The binder covered a mostly helical surface of a bacterial putative zinc-finger domain-containing protein, where exposed hydrophobic side chains lay among acidic and basic ones.

Target sequence: MAKTSCRDCVDLLVDYLEGVLPEDREKALDEHFMACPPCLDFLDQYRASSSLCRKAIETDMPDALAAKLGEFLNKSCK

Starting binder, a 92-residue minibinder: SDNVIDELFEFLIKKKSSVSSELVKVYNKIEKSEEAKKLFVDMLIAVVKGDKKEAKKAARKLKEKLAKENPEFAIALPIVYEHVLVIVEIIQ

The two are predicted to dock like this:
């Protein structure tokens, strides 16, 4: 297997976080994060930013916006 | 339908204190491009449908379009995708 690069970590990050990568690719990324401080820092900053954004959306999104968006998306999915 | 999506981007952009300045730049770029905005909406729709394959296809296209403007915008795409997941989780 070719070694996982820093670019691979960025390109595959969404798949990695969704848990849809093949097991061998997931393990390769796990190992790379443990061996590459800049990539681990990126992942940590990503999770911290995502957690803050999740909290802001959950706390601050107006109920009216959420309802309109839900109606729009339900309509678009049929 | 453009009204609710415009309201969503206004909300996302105005939460600067909760979102990095780099990410605000990315959302501004998406908002100003009808093609990028459509790809963002395609991700939302695909996630609502549970169609991860379509969601990631739209994300890849958005990443490629943003990278043409500034390669560093492509790095933000995983965060944008996570925000799409959170948004769908909240409205469901």
């Amino acid at each position: 297997m070719a070694k996982t690069s820093c670019r691979d970590c960025v390109d595959l990050l969404v798949d990695y976080l969704e848990g849809v990568l093949p097991e061998d690719r997931e393990k390769a990324l796990d190992e790379h994060f443990m061996a590459c401080p800049p990539c681990l820092d990126f992942l940590d900053q990503y999770r911290a930013s995502s957690s803050l954004c999740r909290k802001a959306i959950e706390t601050d999104m107006p109920d009216a916006l959420a309802a309109k968006l839900g109606e729009f998306l339900n309509k678009s999915c049929k | 339908s453009d009204n609710v999506i415009d309201e969503l981007f206004e909300f996302l952009i105005k939460k600067k204190s909760s979102v990095s300045s780099e990410l605000v730049k990315v959302y501004n770029k998406i908002e100003k491009s009808e093609e990028a905005k459509k790809l963002f909406v395609d991700m939302l729709i695909a996630v609502v449908k549970g169609d991860k394959k379509e969601a990631k296809k739209a994300a890849r296209k958005l990443k490629e379009k943003l990278a043409k403007e500034n390669p560093e915008f492509a790095i933000a795409l995983p965060i944008v995708y996570e925000h799409v997941l959170v948004i769908v989780e909240i409205i469901q």

Binder helices 1 and 3 lay against the target's C-terminal region, including L65, L69, F72 and L73. Helix 4 faced the acidic target residues D11, D15 and E18, and helix 5 ran past target Y46, C53 and I57. All structures and binding effects here were predicted by a model, and none is an experimental finding.

Each variant carried binder mutations chosen by a script and was compared with the reference, the best design up to that point.

## Variant 1

In this model, V to F at position 4, L to N at 8, K to S at 52 and K to Y at 56 appeared to leave the binder far worse at binding the target. No reliable complex emerged. In helix 1, V4 and L8 had touched target L69, while in helix 4, K52 and K56 had formed salt bridges with target E18 and D15. Hydrophobic and charged contacts changed together, so the cause was unresolved.

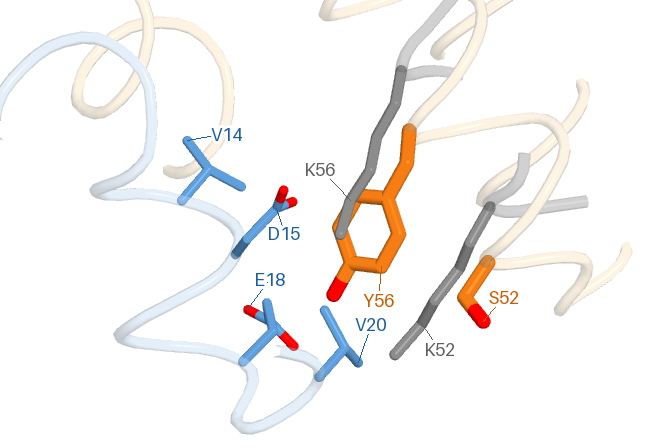
K to Y at 56 and K to S at 52 near target D15 and E18, with old side chains gray, new ones orange and target residues blue. Only one of the repeated predictions is pictured each time, with dashes for its possible hydrogen bonds; the discussion ignores those that don't recur across predictions.

## Variant 2

Predicted affinity fell sharply after F to L at position 11, V to A at 41, I to E at 45 and Y to A at 81. The model could not place the binder with confidence. F11 had covered the target patch from I57 to L65, and V41, I45 and Y81 had met target F72, S76 and V14, respectively. The combined loss of nonpolar surface may have been responsible.

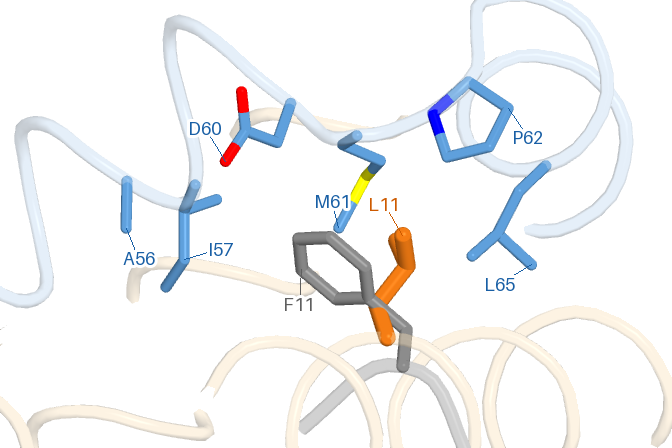
F to L at 11, overlaid on the earlier pose, near target I57, M61 and L65.

## Variant 3

With H to N at position 83, predicted recognition of the target was better than in the reference. This helix 5 residue traded its contact with target C53 for one with I57. Binder E82 gained a salt bridge with target R54, and binder I87 reached target M61, although binder E89 came close to the like-charged target E58. The smaller side chain may have let the helix settle more comfortably. This variant became the reference.

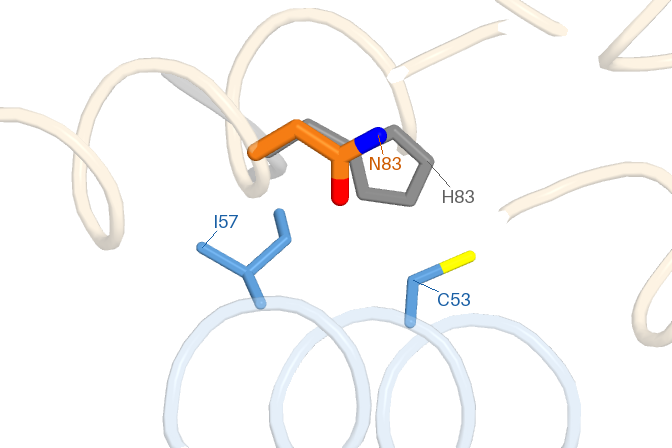
H to N at 83 beside target C53 and I57.

## Variant 4

F to R at position 11 appeared to make the modelled binder worse at binding. Arginine formed a salt bridge with target D60 and still touched P62, but gave up I57, M61 and L65. The ion pair apparently could not replace hydrophobic coverage, and the mutation was dropped.

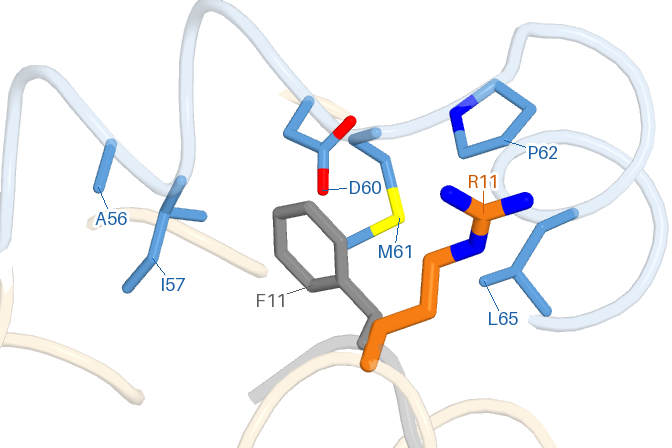
F to R at 11 near target D60, M61, P62 and L65.

## Variant 5

Computed affinity was greatly reduced after L to R at position 44, K to V at 49, E to L at 82 and V to E at 86. The bound arrangement became uncertain. L44 and K49 had touched target L73 and C77, E82 had paired with target R54, and V86 had rested against target R54 and I57. Charges at two nonpolar contacts and a lost salt bridge were all plausible causes.

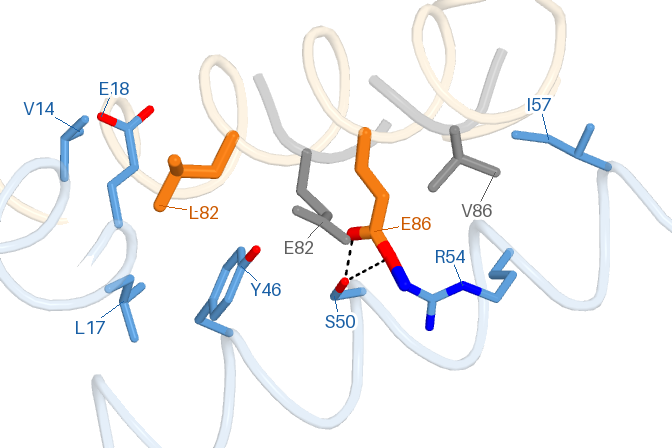
E to L at 82 and V to E at 86 near target Y46, R54 and I57.

## Variant 6

With K to V at position 49 and V to Q at 86, predicted recognition about equalled that of the reference. V49 kept the contact with target C77. Q86 left target I57 but hydrogen-bonded to S50, while binder E82 lost its salt bridge. Gains and losses may have cancelled, and neither mutation was kept.

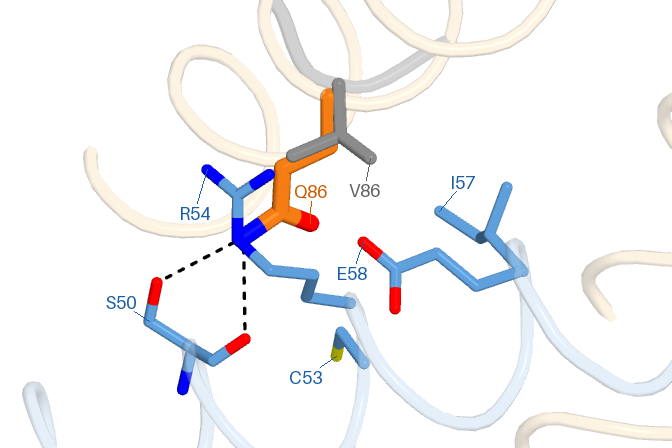
V to Q at 86 near target S50, R54 and I57.

## Variant 7

In the model, K to Q at position 16 left the binder no better or worse at binding. This helix 1 lysine had only grazed target C53 and I57, whereas glutamine sat against C53. Binder P78 lost a backbone hydrogen bond to target Y46. The lysine's charge seemed dispensable, but the reference stood.

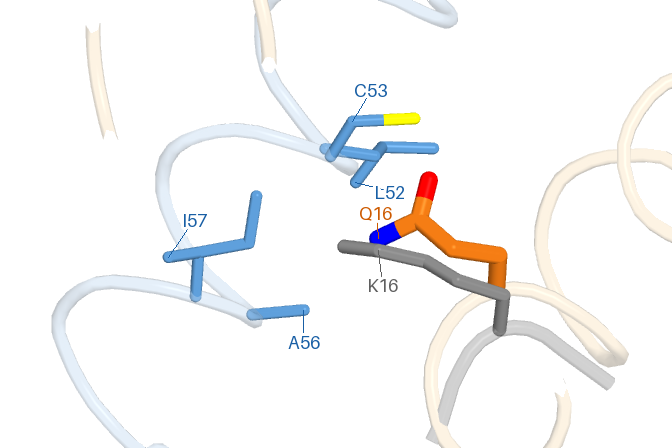
K to Q at 16 near target C53 and I57.

## Variant 8

Predicted affinity was essentially unchanged after F to L at position 11 and V to I at 41. Leucine reached only target D60 and M61, and I41 merely brushed target F72. The contacts did not explain why this thinner interface cost nothing, but the result suggested that L11 alone had not caused the loss in variant 2. Neither mutation was retained.

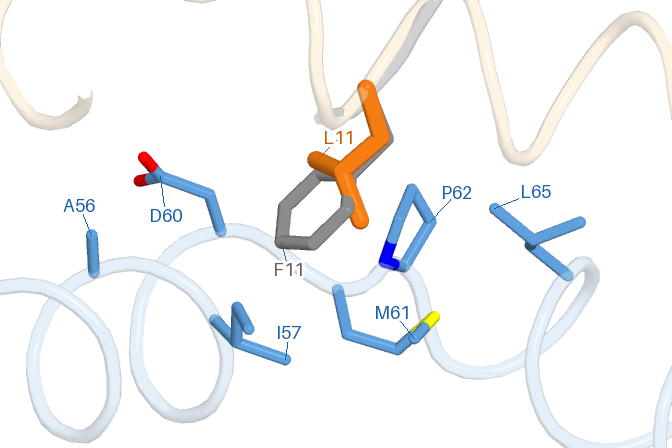
F to L at 11 near target D60 and M61.

## Variant 9

With F to W at position 11, computed recognition was level with the reference. Tryptophan covered the same target residues as phenylalanine: I57, D60, M61, P62 and L65. The patch apparently had room for a larger ring without rewarding it, and the reference stayed.

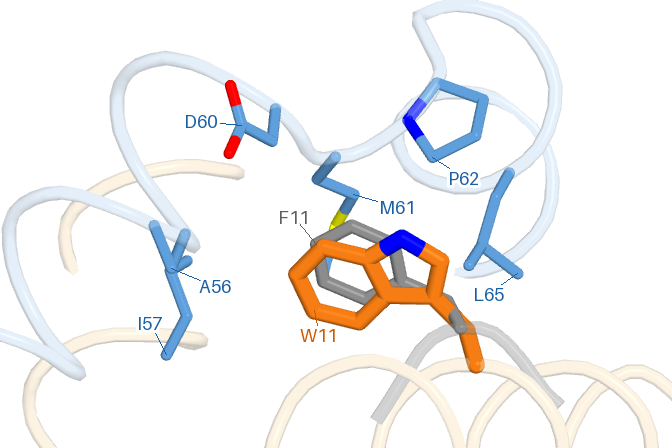
F to W at 11 against target I57, M61, P62 and L65.

## Variant 10

In this model, F to W at position 11, V to I at 19, K to R at 56 and I to Q at 75 appeared to make the binder better at binding. W11 kept the same patch, I19 contacted target C53, and Q75 shifted from target F42 to V10. Where K56 had bridged only to target D15, R56 bridged to D15 and E18 and lay against V14 and V20.

Arginine's broad guanidinium group suits neighbouring carboxylates, making it a plausible contributor, though no variant isolated its effect. All four mutations were carried forward.

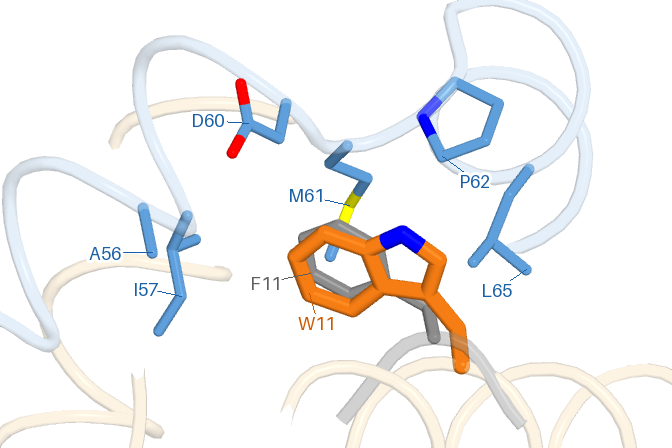
F to W at 11 near target I57, D60, M61 and L65.

## Variant 11

Predicted affinity improved after K to E at position 15 and I to T at 91. E15 replaced a salt bridge to target D60 with a like-charge approach, which would normally be unfavorable. T91, at the end of helix 5, kept target A66, L69 and G70 but lost L73. Binder Q92 gained a hydrogen bond to target N74, and binder Q75 regained target F42. These contacts did not clearly explain the gain. Both mutations entered the reference.

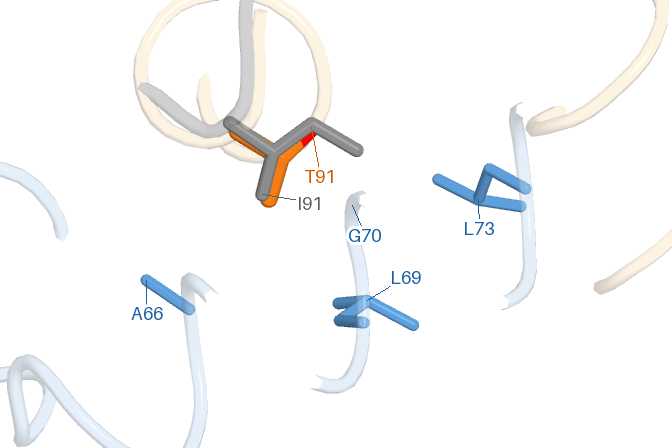
I to T at 91 near target A66, L69, G70 and L73.

## Variant 12

With E to N at position 7 and I to V at 90, predicted recognition was far poorer than in the reference. No dependable binding mode was found. E7 had formed a salt bridge with target K68, and I90 had touched target I57, E58 and M61. Either the lost charge or the shorter side chain could have mattered.

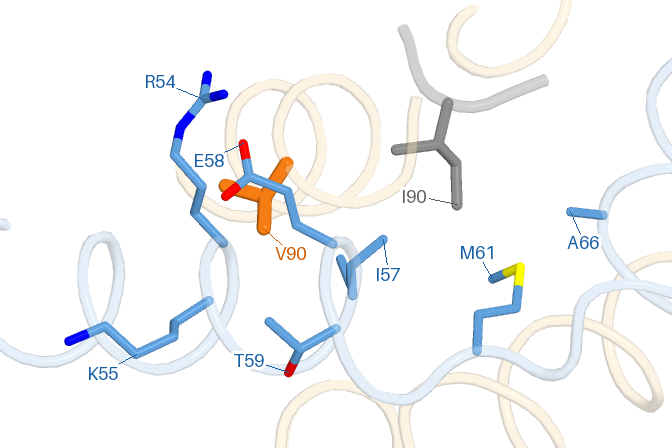
I to V at 90, overlaid on the earlier pose, near target I57, E58 and M61.

## Variant 13

Y to Q at position 81 appeared to leave the modelled binder much worse at binding. The tyrosine, on helix 5, had lain against target V14 and E18, and without it the placement was uncertain. A flexible amide probably could not replace the ring's broad nonpolar face.

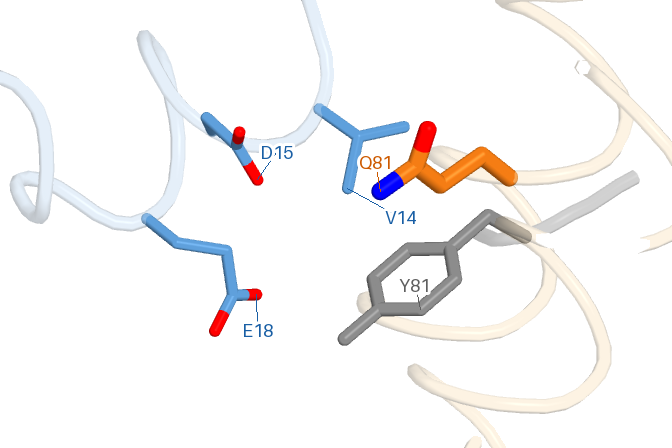
Y to Q at 81, overlaid on the earlier pose, near target V14 and E18.

## Variant 14

Computed affinity dropped steeply after I to V at position 79. Isoleucine had reached target Y46, S49 and S50 from helix 5, but valine made no lasting contact, and binder Q75 lost target F42. Valine is only one carbon smaller, which suggested a need for precise reach here.

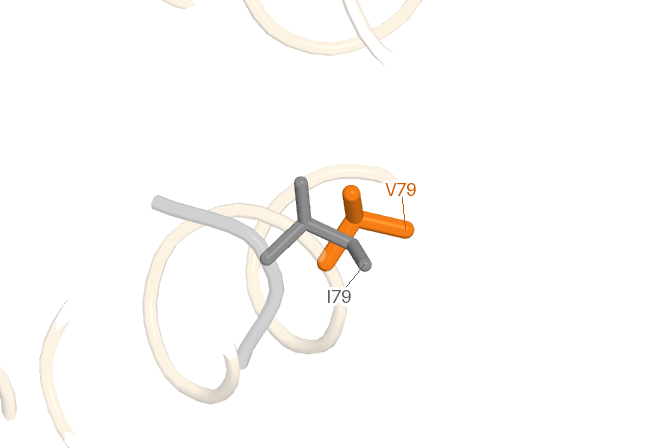
I to V at 79, with the old binder overlaid on the new pose and no target residue near enough to draw.

## Variant 15

With R to L at position 56, modelled recognition fell far below that of the reference. The model found no convincing complex. Leucine could not make arginine's salt bridges with target D15 and E18, so this acidic patch appeared to need a positive partner.

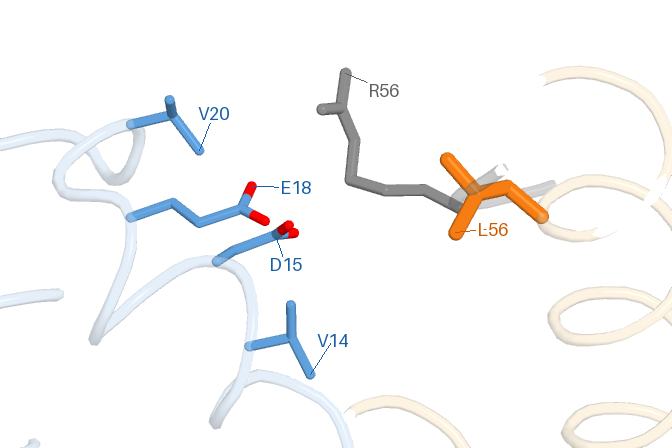
R to L at 56 near target V14, D15, E18 and V20.

## Variant 16

In this model, E to G at position 15 and Y to I at 81 left the binder worse at binding. G15 lost target D60, and I81 kept target V14 but not E18. Binder K16 and I19 also lost target C53. Glycine may have loosened helix 1, and isoleucine may have only partly replaced the ring, but their effects were not separated.

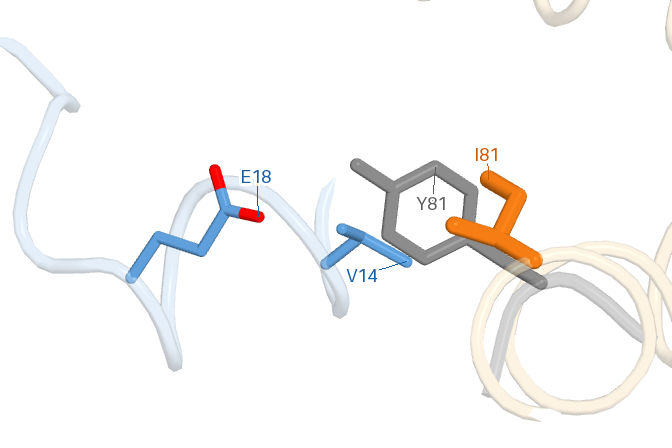
Y to I at 81 near target V14 and E18.

## Variant 17

Predicted affinity was much reduced after K to W at position 16 and N to R at 83. W16 still touched target C53, and R83 kept target I57 while adding a hydrogen bond to the C53 backbone. However, binder E15 and I19 lost target D60 and C53, respectively. Two bulky side chains around C53 may have crowded helix 1 away.

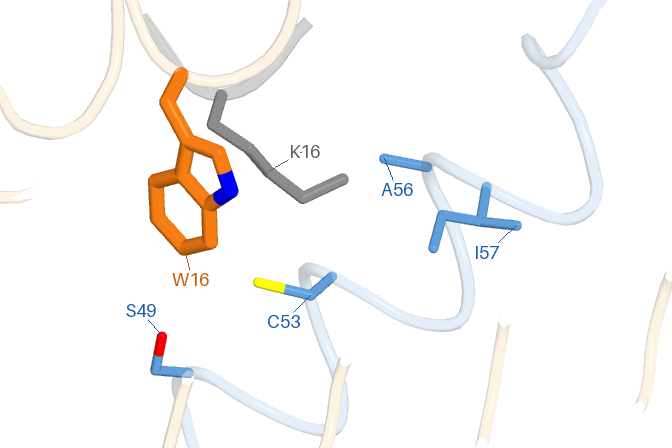
K to W at 16 near target C53, A56 and I57.

## Variant 18

With I to L at position 87, computed recognition was far poorer than in the reference. Isoleucine had met target I57 from helix 5, and with leucine no trustworthy complex formed in the model. Since the two are isomers, branching probably mattered, either at the interface or within the binder.

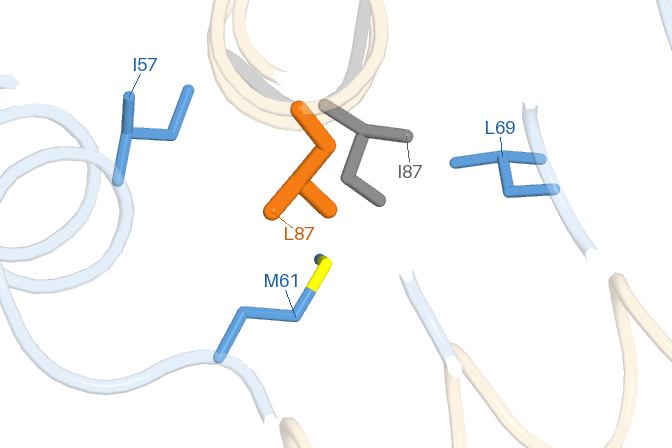
I to L at 87 near target I57, M61 and L69.

## Variant 19

In this model, K to R at position 52 appeared to leave the binder better at binding. Both side chains formed a salt bridge with target E18, so the contacts alone did not explain the gain, though arginine may have offered better geometry. The mutation was kept.

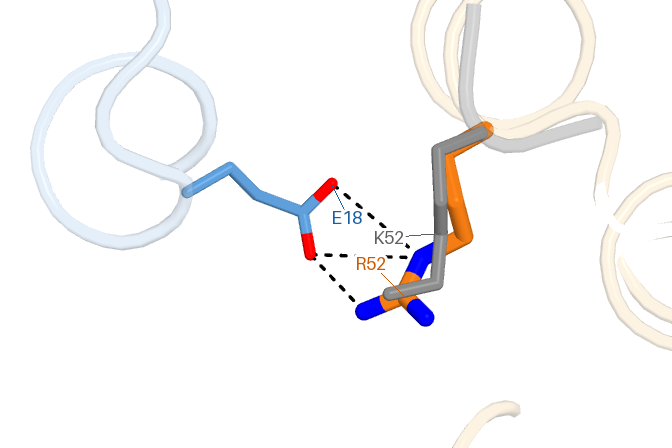
K to R at 52 beside target E18.

## What the predictions favored

Variant 19 was the best design overall, with a confidently modelled interface and far better predicted binding than the start. It carried W11, E15, I19, R52, R56, Q75, N83 and T91.

Final binder: SDNVIDELFEWLIKEKSSISSELVKVYNKIEKSEEAKKLFVDMLIAVVKGDRKEARKAARKLKEKLAKENPEFAQALPIVYENVLVIVEITQ

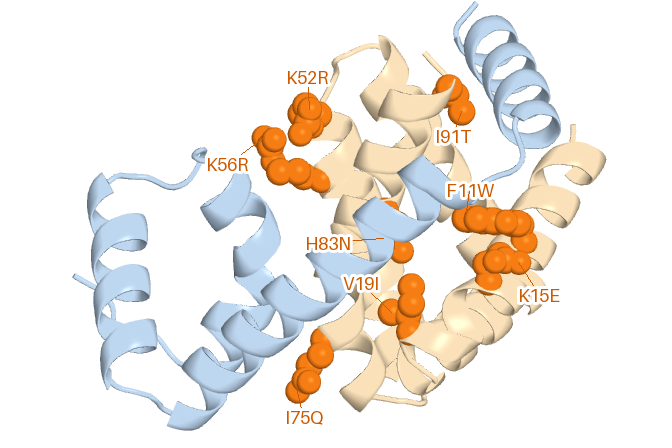
The final complex, with the target pale blue, the binder pale orange and side chains that differ from the start as orange spheres.

The predictions favored positive binder side chains facing target D15 and E18, with arginine at 52 and 56. On helix 5 they favored isoleucine at 79 and 87, tyrosine at 81 over target V14, and a small asparagine at 83 near target C53 and I57. Position 11 suited a hydrophobic residue, with no clear preference among those tried. Nonpolar binder residues at 4, 8, 41, 44 and 48 covered target L69, F72 and L73 in every reference, though none was tested alone.

The changes to avoid, according to the predictions, were removing the charge at 56, putting arginine at 11 or glutamine at 81, and making the seemingly conservative swaps to valine at 79 or leucine at 87. Enlarging 16 and 83 together was also disfavored, as was pairing asparagine at 7 with valine at 90.